Scientist: The target is an NlpC/P60 domain-containing protein from Enterobacteriaceae: MEWNKEAAIRLINARAGTRSQHACARYTREAIAAGGIRLDTTNLAKNYGSLLERAGFVKLWPGETILEGDVIVIQGITANEAGHMAMFNGSFWVSDFRQSKDIYPGPGYRKARPAYQIYRMK

The starting antibody Fv, numbered sequentially along its heavy (H:) and light (L:) chains, is: VH: QVQLQQSGPGLVKPSQTLSLTCTVAGGSIINDDYIWSWIRQPAGKGLEWIGRIAYRGDTSYNPSLKSRVTISVDTSKNQFSLRLSSVTAEDTAVYYCARFRRSSSGSYVGADVWGKGTTVTVSS VL: AIRMTQSPSSLSASVGDRVTITCQASQDISDDVNWYQQKPGKAPKLLIYVASKLHTGVPSRFSGSGFGTDFTFTISSLQPEDIATYYCQQMMGEGVTFGQGTKLEIK

Modelled complex:
């Protein structure tokens, strides 16, 4: 089926809270489903990269310009081994909450700067 | 089948700009699944990625070199180029151009084609 | 920046030996590891990508494994033409880094 990134973005924007609810992977996966793409599930956000690829998303090159509908997968840090997943809405990265600063969802992530990969449906 | 042909001077004076060119032979530089990179290797040492360019012009650079590096592409000549400004003896190395490829499934395959290298000496 | 640390820095082995080289990433990079062979005076050559997949034309004696931070490269039966320096490499997120290399010699 065709990817409807506008539908995905509408859902993730509408559901985002003001702070983390520890549900970033679920919210992002459900937004992708609203866009017409059903992902398999895994326990930890950091492990979604291969599931995104199997669903037709491709890795962006390092430093490639980010566009709305892009999905980031961030590896874990000591304080949060699950990692993080979010969708870019054109201005902000959004999951179960809207990130106000950058790709990293909080101060612990910004200090540690774990590895990440950005994906795009082609 | 695809080959990368390097050109440029092997001797550069300190404070000058190193300029190298890589020509893609046997294939097209225009491809959404490739990026075109520069990598260097000082004698007896490891490989250091300098940066890369996509054929549309989008670039990414090693943060340690970013202030001195410019990579450009000329699709009409099937070429991409490196300029490294304000060189010192620490920039003496073999310089490689390389093609990085992404598979049809979207995974990175890595640098699957390399130029033969250009030995660049920075000497006063 | 993500550092890639290889072990050992050098090793000597006999023809027919099993050779193992390891690479440790400073951060979890899932399976985004490539392995290259570089013979003296030559450009590097891609052997393995996505931690474990053989690049086209690479002999089956070469293999790779790993996930997360710890990766292993193996030559099942060392041949004389395998004298080279081997590099691991990652490109997850913020650019490309290589391991420092492992120089392999024949006893």

Colleague: All structures and outcomes here are model predictions, not experimental measurements.

Scientist: In the first round, would H:R102Q be preferred over the starting design?

Colleague: No, it is predicted to bind far worse. In CDR-H3, H:Arg102 lies against target Val58 and Trp61 and hydrogen-bonds to the Lys59 backbone. The glutamine variant has no reliable pose, so I can only infer that arginine's reach or charge matters.

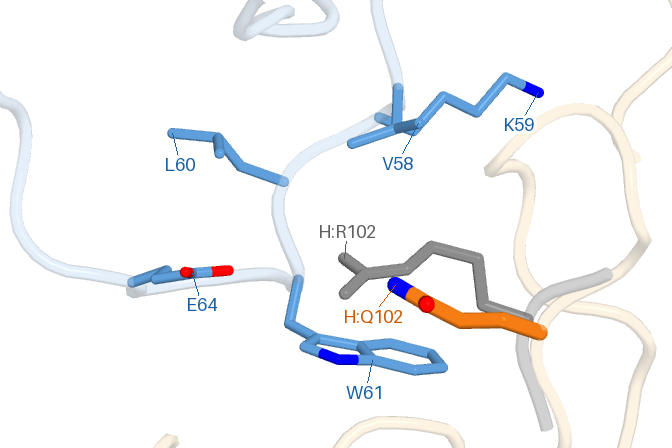
H:R102Q overlaid on the earlier design's pose near target Val58, Lys59 and Trp61, with the old side chain gray, the new one orange and target residues blue. Each close-up shows one of several predicted models, with close polar atoms joined by dashes; a bond that most other predictions lack is treated as absent in the text.

Scientist: Does L:Q27M, in CDR-L1, help, hurt or make no difference?

Colleague: It helps predicted binding and is carried forward. Glutamine hydrogen-bonds to the backbone of target Arg113 and Ala115 and touches Pro114. Methionine trades those bonds for contact with Pro114 and Ala115, suggesting that this patch suits a nonpolar partner. The gain comes despite losses elsewhere, including the salt bridge from L:Asp32 to target Lys59.

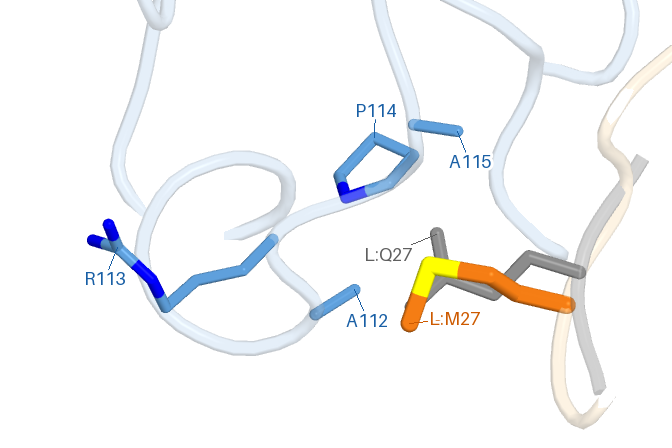
L:Q27M beside target Arg113, Pro114 and Ala115.

Scientist: Is H:D33H a tighter or looser binder than the best design so far?

Colleague: Looser, by prediction. H:Asp33, in CDR-H1, forms a salt bridge with target Lys122, while histidine only grazes Trp61. Removing the negative charge may be the cost.

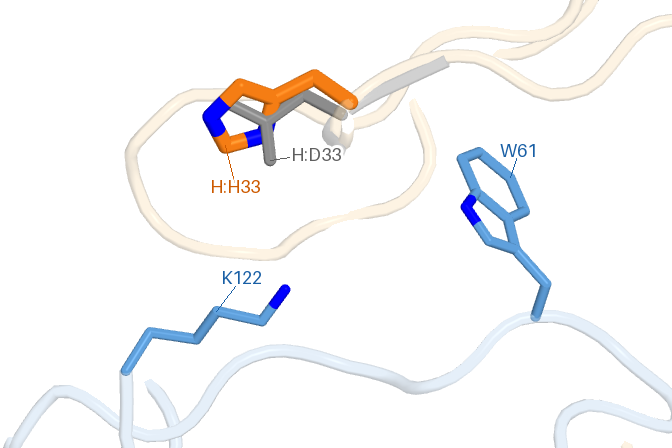
H:D33H with target Trp61 and Lys122.

Scientist: Would H:S105Y, in CDR-H3, be preferred?

Colleague: No, the best design so far is expected to bind better. Serine skims target Glu53 and Phe57, and tyrosine adds just a glancing touch on Val58. The bridge from H:Asp33 to target Lys122 also disappears. Perhaps a rigid ring fits poorly here.

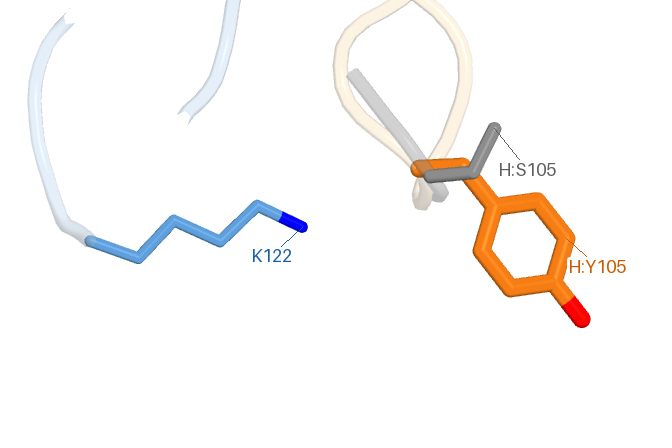
H:S105Y with target Lys122.

Scientist: How would you rate H:N31S, in CDR-H1?

Colleague: Neutral for predicted binding, so asparagine stays. Neither side chain has a lasting contact with the target. The bridge to target Lys122 vanishes here too, so its loss alone probably doesn't explain the previous two results.

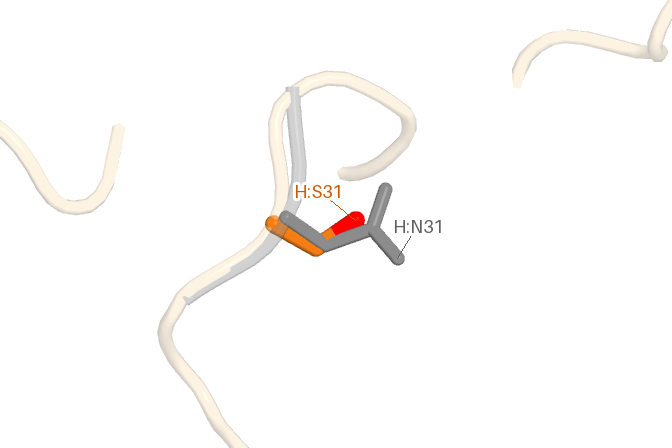
H:N31S, with no target residue close enough to show.

Scientist: Tighter or looser with L:D32N?

Colleague: Tighter in the model, and it is kept. This CDR-L1 aspartate has been only loosely in touch with target Lys59 since L:Q27M, whereas asparagine hydrogen-bonds to it. A well-placed neutral amide seems to offer more than a charge that no longer pairs up.

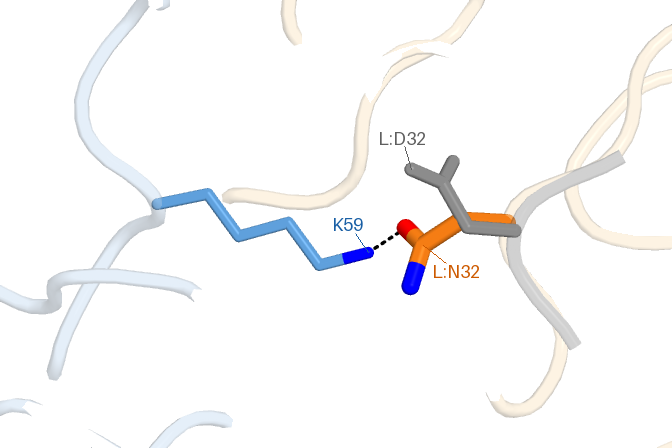
L:D32N beside target Lys59.

Scientist: Would H:R52H, in CDR-H2, beat the best design so far?

Colleague: Yes, predicted binding is far better, and it is carried forward. Histidine keeps arginine's hydrogen bond to the backbone of target Pro62 and also rests against that proline. Meanwhile H:Asp58 comes into contact with target Glu64, despite their like charges, and hydrogen-bonds to the Thr65 backbone. The compact ring may let the CDR settle closer.

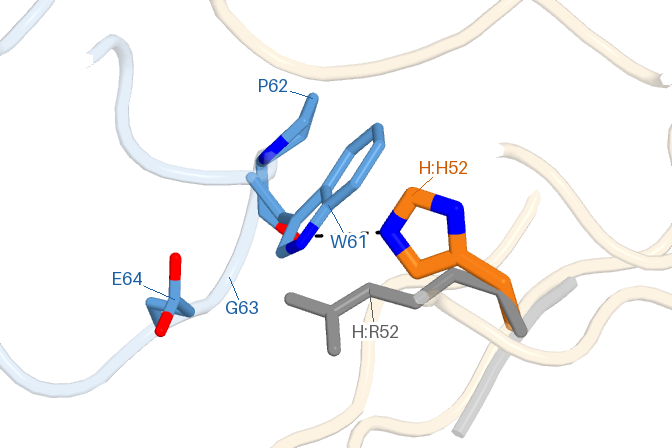
H:R52H beside target Trp61, Pro62, Gly63 and Glu64.

Scientist: Does L:M92G, in CDR-L3, help or hurt?

Colleague: It hurts predicted binding. Methionine nestles against target Gln75, Ala115 and Tyr116. Glycine makes a backbone-to-backbone hydrogen bond with Tyr116, which apparently cannot replace the lost side-chain packing.

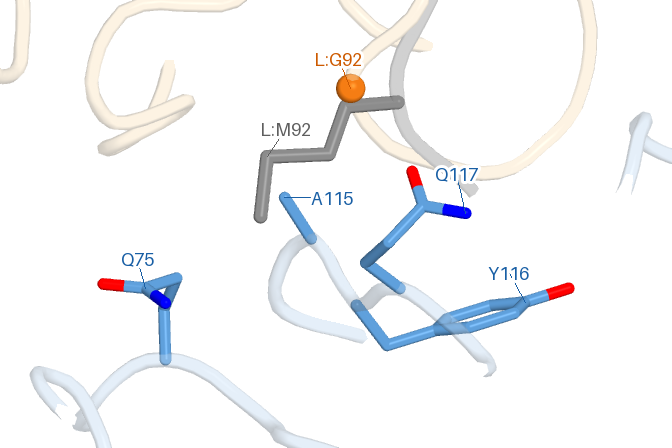
L:M92G with target Gln75, Ala115, Tyr116 and Gln117.

Scientist: Is H:D32I, in CDR-H1, tighter or looser?

Colleague: Neither; predicted affinity is about the same, and aspartate stays. Both residues merely brush target Trp61, so the added hydrophobic surface probably has little to bury itself against.

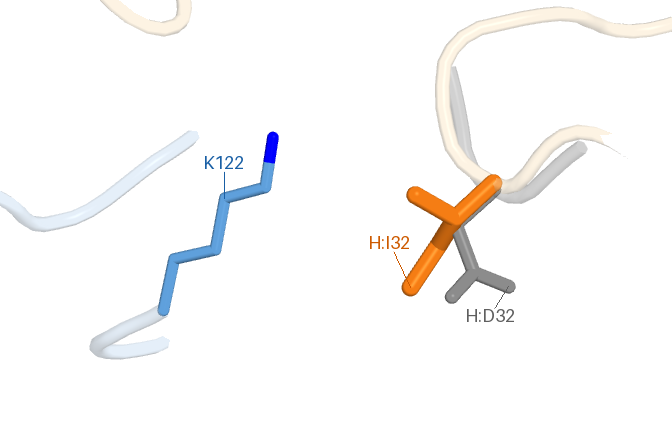
H:D32I with target Lys122.

Scientist: Would H:D33E be preferred?

Colleague: No, neither is predicted to bind better, so it isn't adopted. By now H:Asp33 only grazes target Trp61, as does glutamate. Together with the histidine result, that hints at a preference for an acid, though the present contacts don't show why.

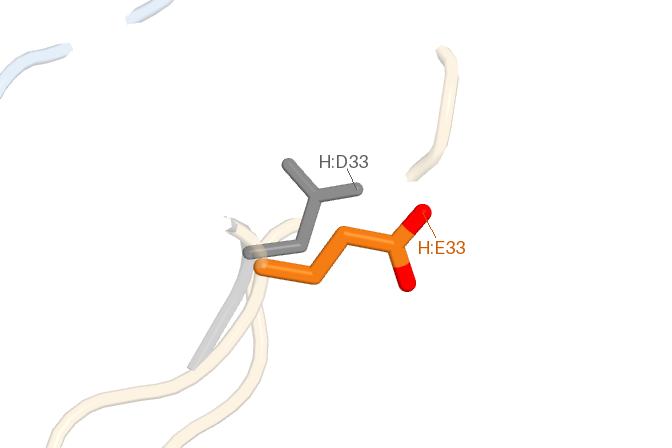
H:D33E, with no target residue near enough to draw.

Scientist: How does H:D58L rate, in CDR-H2?

Colleague: It hurts, according to the prediction. Aspartate sits close to the like charge of target Glu64, but hydrogen-bonds to both the backbone and side chain of Thr65. Leucine touches Gly63 and Glu64 without those bonds, and H:Ser60 loses contact with target Pro62. The lost interactions seem to outweigh any relief from repulsion.

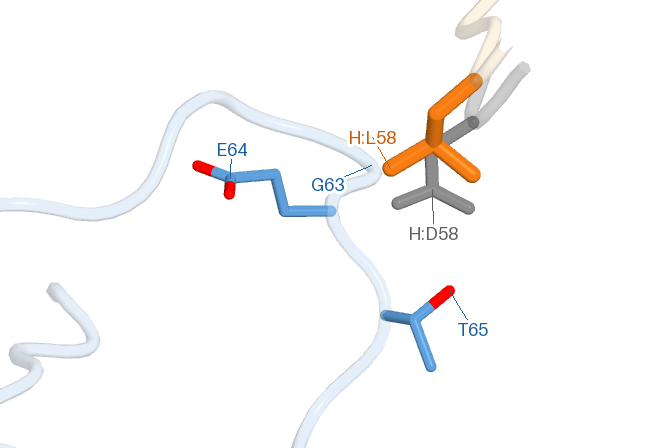
H:D58L beside target Gly63, Glu64 and Thr65.

Scientist: Tighter or looser with H:I35V, in CDR-H1?

Colleague: Neither; computed affinity roughly matches, and isoleucine stays. Both branched hydrophobic side chains lean on target Trp61. Elsewhere, target Glu64 loses a salt bridge with H:Arg102 but also its unfavorable closeness to H:Asp58, and these changes may offset each other.

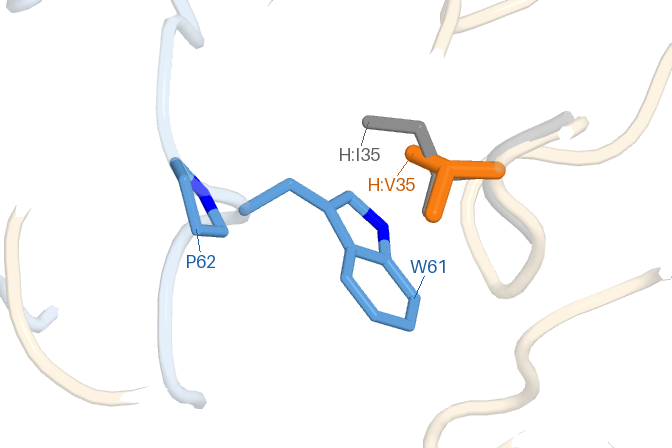
H:I35V beside target Trp61 and Pro62.

Scientist: Would L:M27L be preferred over the best design so far?

Colleague: No, they are expected to bind about equally, so methionine remains. Leucine keeps the contact with target Pro114 but not Ala115. Nonpolar contact with the proline may be what counts.

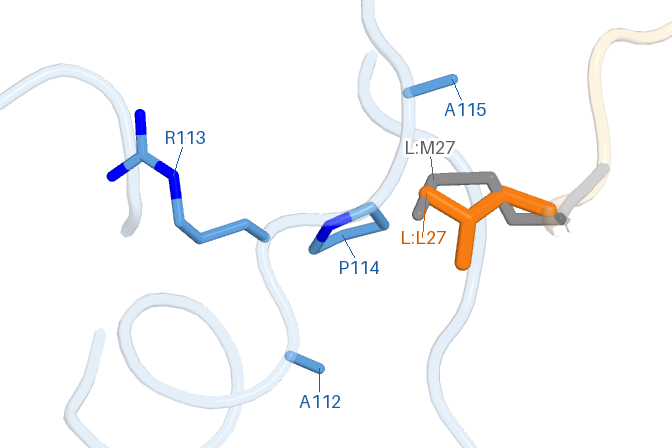
L:M27L beside target Arg113, Pro114 and Ala115.

Scientist: Does H:S105K help or hurt?

Colleague: It is neutral in the prediction and isn't kept. Like serine, lysine only skims target Glu53 and Phe57, forming no salt bridge with the glutamate. Its flexible chain may be easier to accommodate than tyrosine's ring.

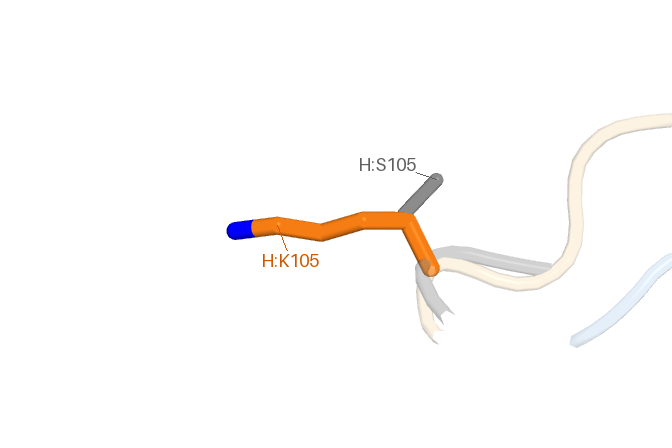
H:S105K, with no target residue close enough to show.

Scientist: Is L:E94R, in CDR-L3, tighter or looser?

Colleague: Neither; predicted affinity is similar, and glutamate stays. Glutamate forms a salt bridge with target Arg113 and lies against Tyr116. Arginine keeps the Tyr116 contact and brings a like charge near Arg113, but hydrogen-bonds to target Tyr104 and the backbone of Arg113 and Pro114. Those bonds plausibly compensate for the charge reversal.

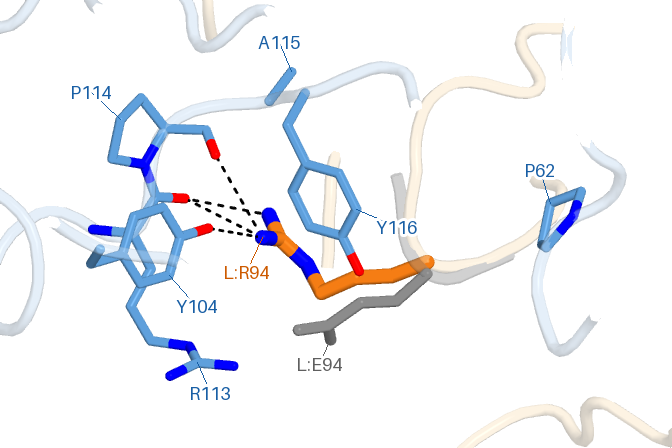
L:E94R among target Tyr104, Arg113, Pro114 and Tyr116.

Scientist: Would H:Y34N, in CDR-H1, be preferred?

Colleague: No, modelled binding is about the same, so tyrosine is retained. Either residue makes only marginal contact with target Trp61, suggesting that the ring adds little to the interface.

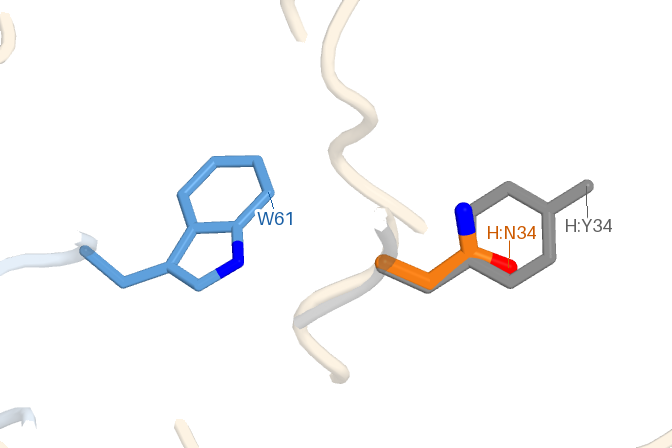
H:Y34N near target Trp61.

Scientist: Which design is best overall?

Colleague: The one carrying L:Q27M + L:D32N + H:R52H. It has a confidently modelled interface and is predicted to bind far better than the start. Its sequence is: VH: QVQLQQSGPGLVKPSQTLSLTCTVAGGSIINDDYIWSWIRQPAGKGLEWIGHIAYRGDTSYNPSLKSRVTISVDTSKNQFSLRLSSVTAEDTAVYYCARFRRSSSGSYVGADVWGKGTTVTVSS VL: AIRMTQSPSSLSASVGDRVTITCQASMDISDNVNWYQQKPGKAPKLLIYVASKLHTGVPSRFSGSGFGTDFTFTISSLQPEDIATYYCQQMMGEGVTFGQGTKLEIK

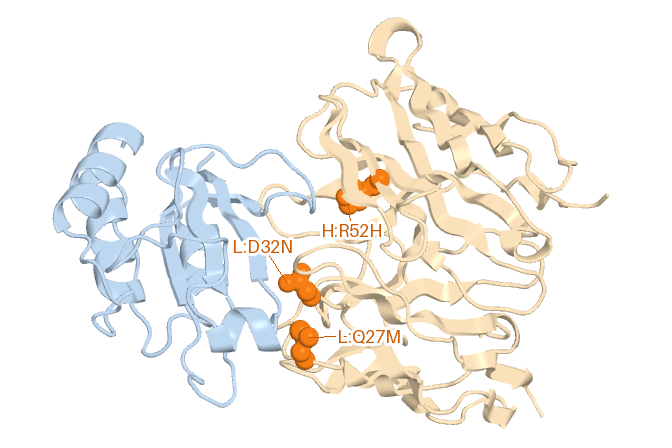
The whole final complex, with the target pale blue, the binder pale orange and side chains that differ from the start as orange spheres.

Scientist: So what does this target want from a binder?

Colleague: The predictions favor close packing around target Trp61 and Pro62, backed by hydrogen bonds to the nearby backbone. H:Ile35, H:Phe100, H:Tyr108 and L:Met91 surround the tryptophan, while H:Gly106 bonds to the Lys59 backbone. Of those binder positions, only H:35 is varied, and valine does about as well there. The predictions also favor arginine at H:102, histidine at H:52 against target Pro62, aspartate at H:58 to bond with target Thr65, and asparagine at L:32 for target Lys59.

Along target Arg113 to Tyr116, they favor methionine or leucine at L:27 and the packing of methionine at L:92, with either glutamate or arginine tolerated at L:94.

They disfavor glutamine at H:102, glycine at L:92 and leucine at H:58. At the fringe, the substitutions tried at H:31, H:32 and H:34 change little, but even loosely contacting positions have limits: avoid histidine at H:33 and tyrosine at H:105.